Antibody mutations against a Bacillus cereus group FtsK gamma domain-containing protein

The target is an FtsK gamma domain-containing protein from the Bacillus cereus group, or possibly one domain of it: MGDEFNDVRKINEDMNRLYKFAKQEVIEQQVASVSFLQRKFWIGYIMAYEMMGKIKRTIEETLSEMVQ

The starting binder is an antibody Fv, numbered sequentially along each chain: VH: QVQLQQSGAELVKPGASVKISCKASGYTFTDYDMNWVKQRPGKGLEWIGQIHPKDGETNYNGKFKGKATLTADKSSSTAYMQFSSLTSEDSAVYFCARQSYYGFSGLDYWGQGTTLTVSS VL: DIQMTQTTSSLSASLGDRVSISCRASQDILSKLNWYQQKPDGTVKLLIHYTYILQSGVPSRFSGSGFGTDYSLTITNLEQEDIATYFCQQMLFTPLTFGAGTKLEIK

All structures and outcomes here come from model predictions, not from experiments.

The first trial pairs heavy-chain Y102N with light-chain L30G. Y102 only grazes target G44, while L30 lies against target D14, R17, L18 and F21. Predicted affinity worsens, and the starting design stays. The mutant cannot be placed reliably on the target. Removing the leucine side chain plausibly leaves a gap, but the two mutations cannot be judged separately.

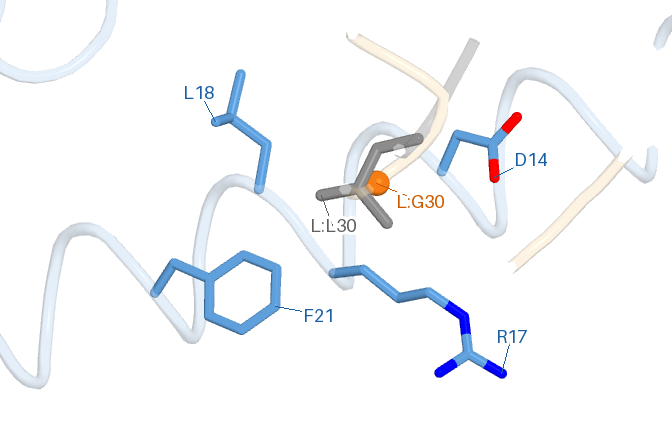
Light-chain L30G beside target D14, R17, L18 and F21, with the old side chain gray, the new one orange and target residues blue. Here and below, any dashes link polar atoms that lie close in one sampled model; the description keeps to bonds found in a majority of the models.

The next trial, light-chain L30I, changes that same leucine on target D14, R17, L18 and F21. The predicted association improves, and this becomes the best design so far. Isoleucine touches the same residues. Nearby, light-chain Y50 gains a hydrogen bond to target D14, while heavy-chain Y101 loses contact with target Y45. Branching closer to the backbone may seat the loop better, though the contacts alone do not explain the gain.

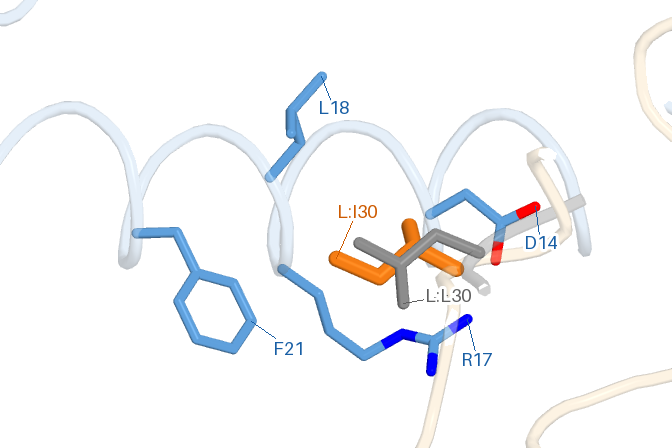
Light-chain L30I with target D14, R17, L18 and F21.

Light-chain M91Y replaces a methionine that rests on target W42. The mutation is predicted to hinder binding and is dropped. No dependable structure results. Side chains from both antibody chains surround W42, so a rigid ring may not fit where flexible methionine does.

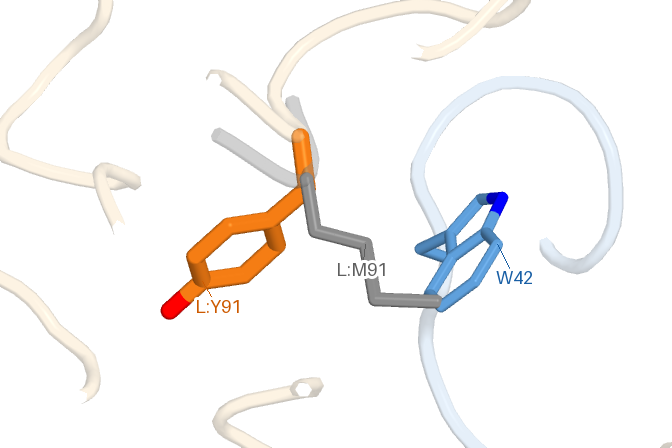
Light-chain M91Y with target W42.

Light-chain D28F replaces an aspartate that forms a salt bridge with target R17. The target is expected to find this mutant a looser partner, and D28 stays. The binding geometry is uncertain. Phenylalanine cannot pair with the arginine's charge, but its bulk may matter as much as the lost bridge.

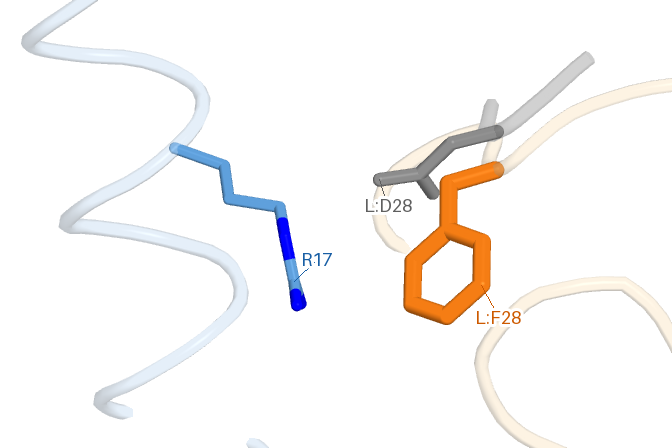
Light-chain D28F with target R17.

Light-chain Y50R alters a tyrosine that lies against target I11 and D14 and hydrogen-bonds to the latter. The model suggests much looser binding than for the best design so far, and Y50 is retained. The complex is too uncertain to show new contacts. Although arginine could in principle pair with D14, it is probably a poor substitute for a ring that both covers nonpolar I11 and presents a hydroxyl.

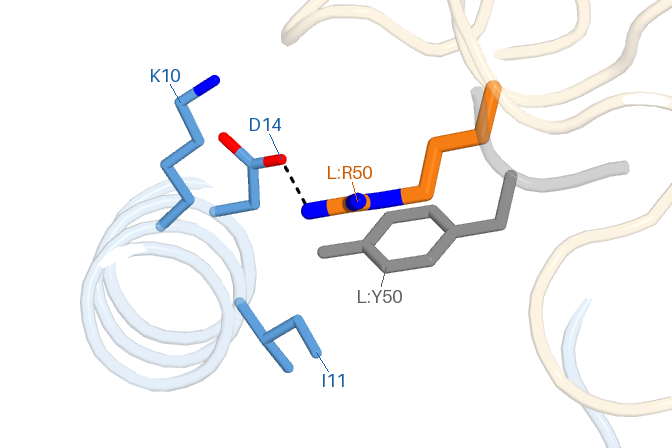
Light-chain Y50R with target K10, I11 and D14.

Light-chain D28I and I30V are tried together. D28 bridges to target R17, and I30 contacts target D14, R17, L18 and F21. Predicted affinity is about the same, so neither is adopted. I28 rests against R17, V30 reaches only D14 and R17, and light-chain Y50 loses its hydrogen bond to D14. The salt bridge thus appears dispensable in this combination, perhaps because nonpolar contact with the arginine's long side chain compensates.

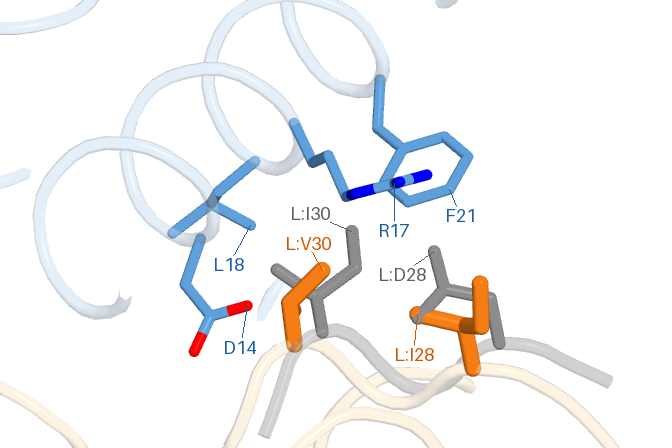
Light-chain I30V and D28I with target D14, R17, L18 and F21.

Light-chain S31R changes a serine that hydrogen-bonds to target D14. The modeled association improves, and R31 joins I30 in the best design so far. The arginine forms a salt bridge with D14 and lies against both it and target K10, while light-chain Y52 gains contact with target D7. A long, positive side chain probably suits this spot because it pairs with the aspartate and covers more of the helix than serine can.

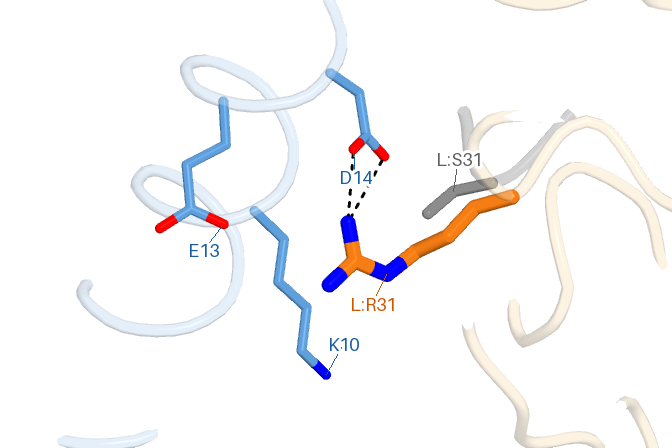
Light-chain S31R with target K10, E13 and D14.

Light-chain F93V replaces a ring that touches target F21 and F41. The mutation hinders predicted binding and is set aside. Valine keeps contact with F41 but loses F21, and heavy-chain Y101 and F104 lose contacts with target G44 and I43, respectively. Valine is probably too small to cover enough of this aromatic patch.

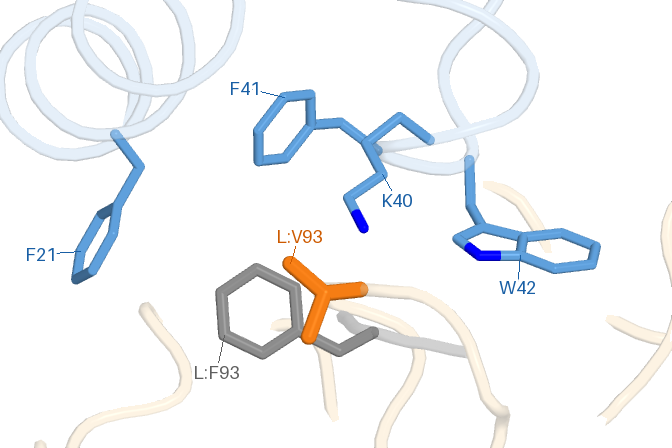
Light-chain F93V with target F21, K40, F41 and W42.

Heavy-chain N59M changes an asparagine at the fringe of target R39 and W42. The target is expected to find the mutant an essentially unchanged partner, so N59 remains. Methionine makes fuller contact with both residues, yet this brings no evident benefit. Added contact need not mean a better design.

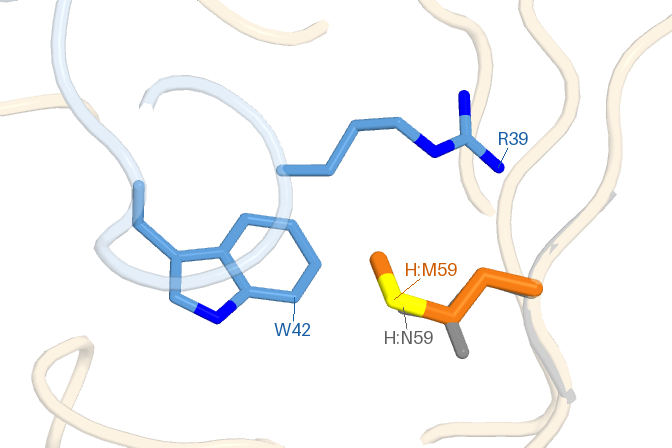
Heavy-chain N59M with target R39 and W42.

The next trial combines heavy-chain Q99V with light-chain L92F. Q99 rests on target W42, while L92 only brushes target L18, K40, F41 and W42. The modeled complex indicates tighter binding, and both mutations enter the best design so far. F92 settles against L18, F21 and F41, whereas V99 makes little contact with W42. Heavy-chain Y101 gains contact with target W42 and I43, and heavy-chain G103 loses its backbone hydrogen bond to target G44. Filling a hydrophobic patch with a ring is a plausible explanation, but the pair must share the credit.

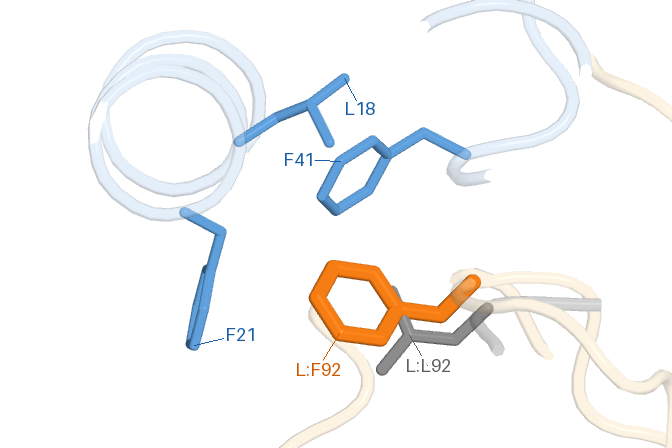
Light-chain L92F with target L18, F21 and F41.

Light-chain K32R and Y52F follow. K32 now has only marginal contact with target F41, W42 and I43, and Y52 lies against target D7. Computed affinity is maintained, and the best design so far stands. R32 hydrogen-bonds to the backbone of F41 and W42, and F52 keeps the contact with D7. Either both conservative changes matter little or their effects cancel.

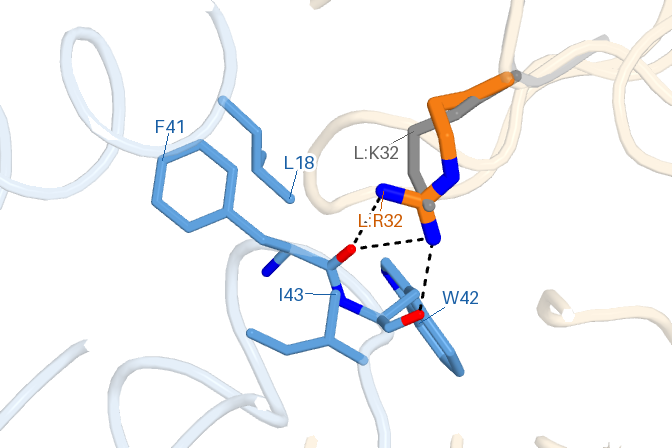
Light-chain K32R with target L18, F41, W42 and I43.

Light-chain I30G is paired with light-chain F93N. At this point I30 contacts target D14, R17 and L18, and F93 contacts target E25, K40 and F41. The predicted association deteriorates sharply, and both are discarded. G30 loses L18 and scarcely reaches D14 or R17, while N93 keeps K40 and F41 but loses E25. Stripping nonpolar bulk from two sites is the likely cause, although each one's share is unknown.

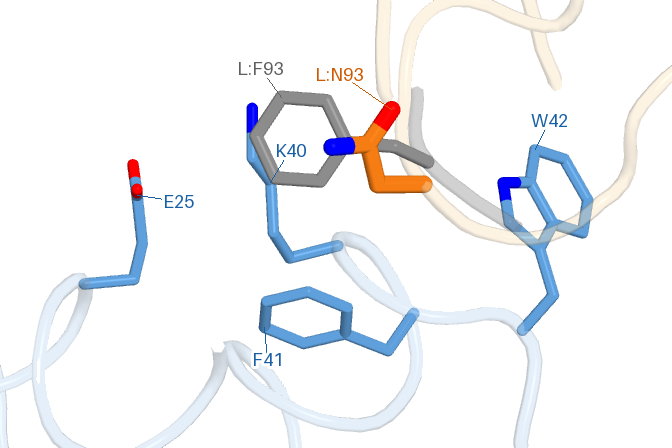
Light-chain F93N with target E25, K40, F41 and W42.

Heavy-chain Y101V comes with light-chain F92Y. Y101 lies along target W42, I43 and G44, and F92 sits on target L18, F21 and F41. The pair is predicted to hinder binding and is not kept. V101 trades the tyrosine's contacts for a backbone hydrogen bond to target Y45, and Y92 retains only L18. The added hydroxyl may be unwelcome in that nonpolar patch, but losing the ring at heavy-chain 101 could equally be responsible.

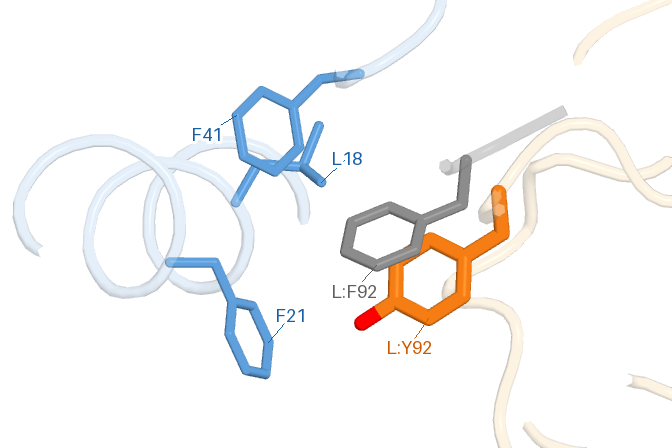
Light-chain F92Y with target L18, F21 and F41.

Light-chain F93I again changes the ring on target E25, K40 and F41. The target should find this an about equally good partner, according to the model, and F93 stays. Isoleucine holds K40 and F41 without reaching E25. It may supply enough nonpolar bulk where valine did not, though the backgrounds differ: light-chain F92 now covers target F21, which may ease the demand on position 93.

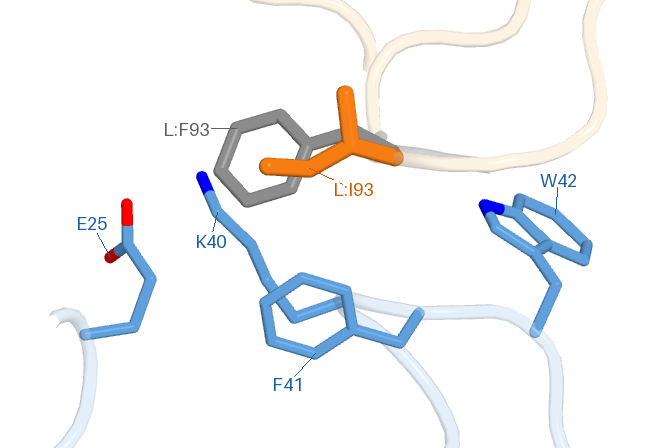
Light-chain F93I with target E25, K40, F41 and W42.

Light-chain F92V replaces the phenylalanine on target L18, F21 and F41. The modeled complex points to looser binding, so F92 is retained. Valine only skims target L18, K40, F41 and W42, much as the original leucine did, and light-chain F93 loses target E25 and K40. Because this mutation comes alone, it supports the inference that the ring's reach across the patch matters.

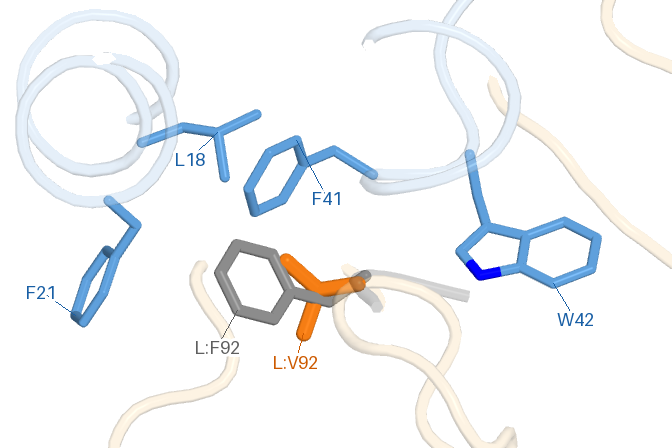
Light-chain F92V with target L18, F21, F41 and W42.

Heavy-chain K54E accompanies light-chain T94D. K54 has no consistent target contact. T94 lies against target K40 and hydrogen-bonds to target W42 and the backbone of target R39 and K40. Predicted affinity holds about level, and neither mutation is adopted. E54 also makes no lasting contact. D94 gains a salt bridge to K40 and keeps the backbone-to-backbone bond, but loses the threonine's other hydrogen bonds, which may make for an even exchange.

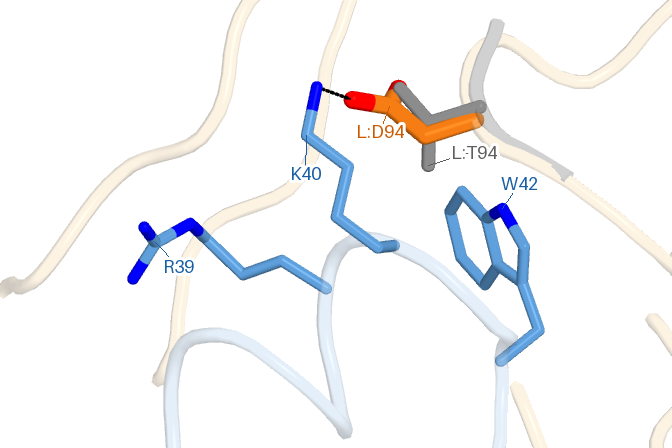
Light-chain T94D with target R39, K40 and W42.

Light-chain I30L and T94E are then combined. I30 contacts target D14, R17 and L18, and T94 makes its hydrogen bonds to target R39, K40 and W42. The computed association deteriorates, and both are dropped. L30 additionally reaches target F21, and E94, like D94, exchanges hydrogen bonds for a salt bridge to K40. The result agrees with the earlier preference for isoleucine over leucine, but the longer acid at 94 may also contribute.

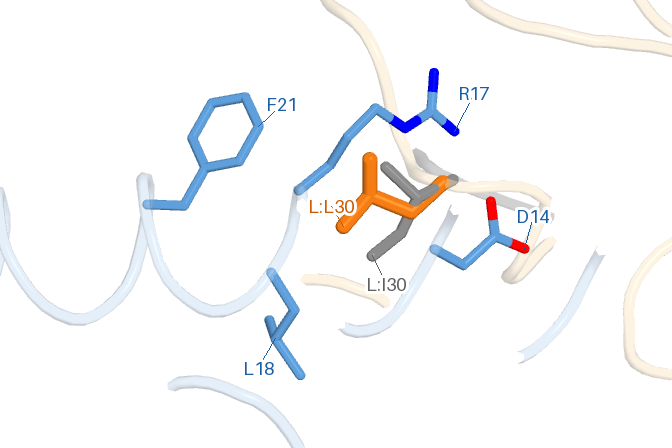
Light-chain I30L with target D14, R17, L18 and F21.

The best design overall carries heavy-chain Q99V and light-chain L30I, S31R and L92F: VH: QVQLQQSGAELVKPGASVKISCKASGYTFTDYDMNWVKQRPGKGLEWIGQIHPKDGETNYNGKFKGKATLTADKSSSTAYMQFSSLTSEDSAVYFCARVSYYGFSGLDYWGQGTTLTVSS VL: DIQMTQTTSSLSASLGDRVSISCRASQDIIRKLNWYQQKPDGTVKLLIHYTYILQSGVPSRFSGSGFGTDYSLTITNLEQEDIATYFCQQMFFTPLTFGAGTKLEIK

Its predicted binding is far better than that of the starting design, with moderate confidence in the modeled interface.

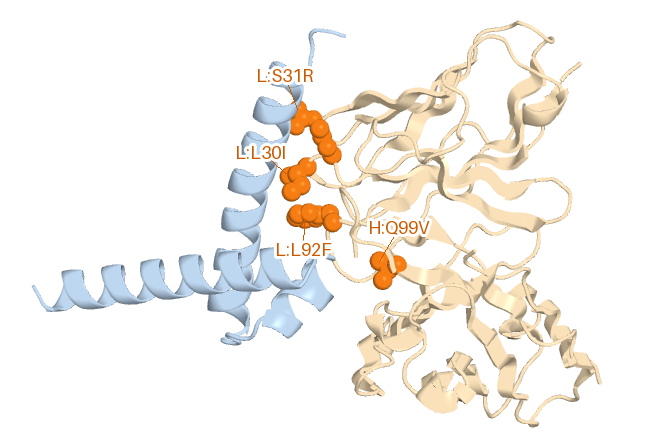
The whole final complex, with the target pale blue, the binder pale orange and side chains that differ from the start as orange spheres.

The predictions favor a binder that covers the target's hydrophobic L18, F21 and F41 while pairing with the charges nearby. In the light chain, this means isoleucine at 30, phenylalanine at 92 and a sizeable nonpolar residue, phenylalanine or isoleucine, at 93. Target D14 is well served by light-chain R31 and by Y50, whose ring also covers target I11. Target W42 is enclosed by light-chain M91, T94 and L96 together with heavy-chain W47, Q50, Y101 and S105. Heavy-chain E57 pairs with target R39, and light-chain D28 with target R17, though the latter bridge appears replaceable.

The predictions disfavor arginine at light-chain 50 most clearly among single mutations, along with rings at light-chain 28 or 91 and valine at light-chain 92 or 93. Glycine at light-chain 30, asparagine at 93, tyrosine at 92 and valine at heavy-chain 101 are suspect, but were tried only in pairs. Extra contact at heavy-chain 59, backbone hydrogen bonds from light-chain 32 and a salt bridge from light-chain 94 bring no predicted gain in the combinations tried.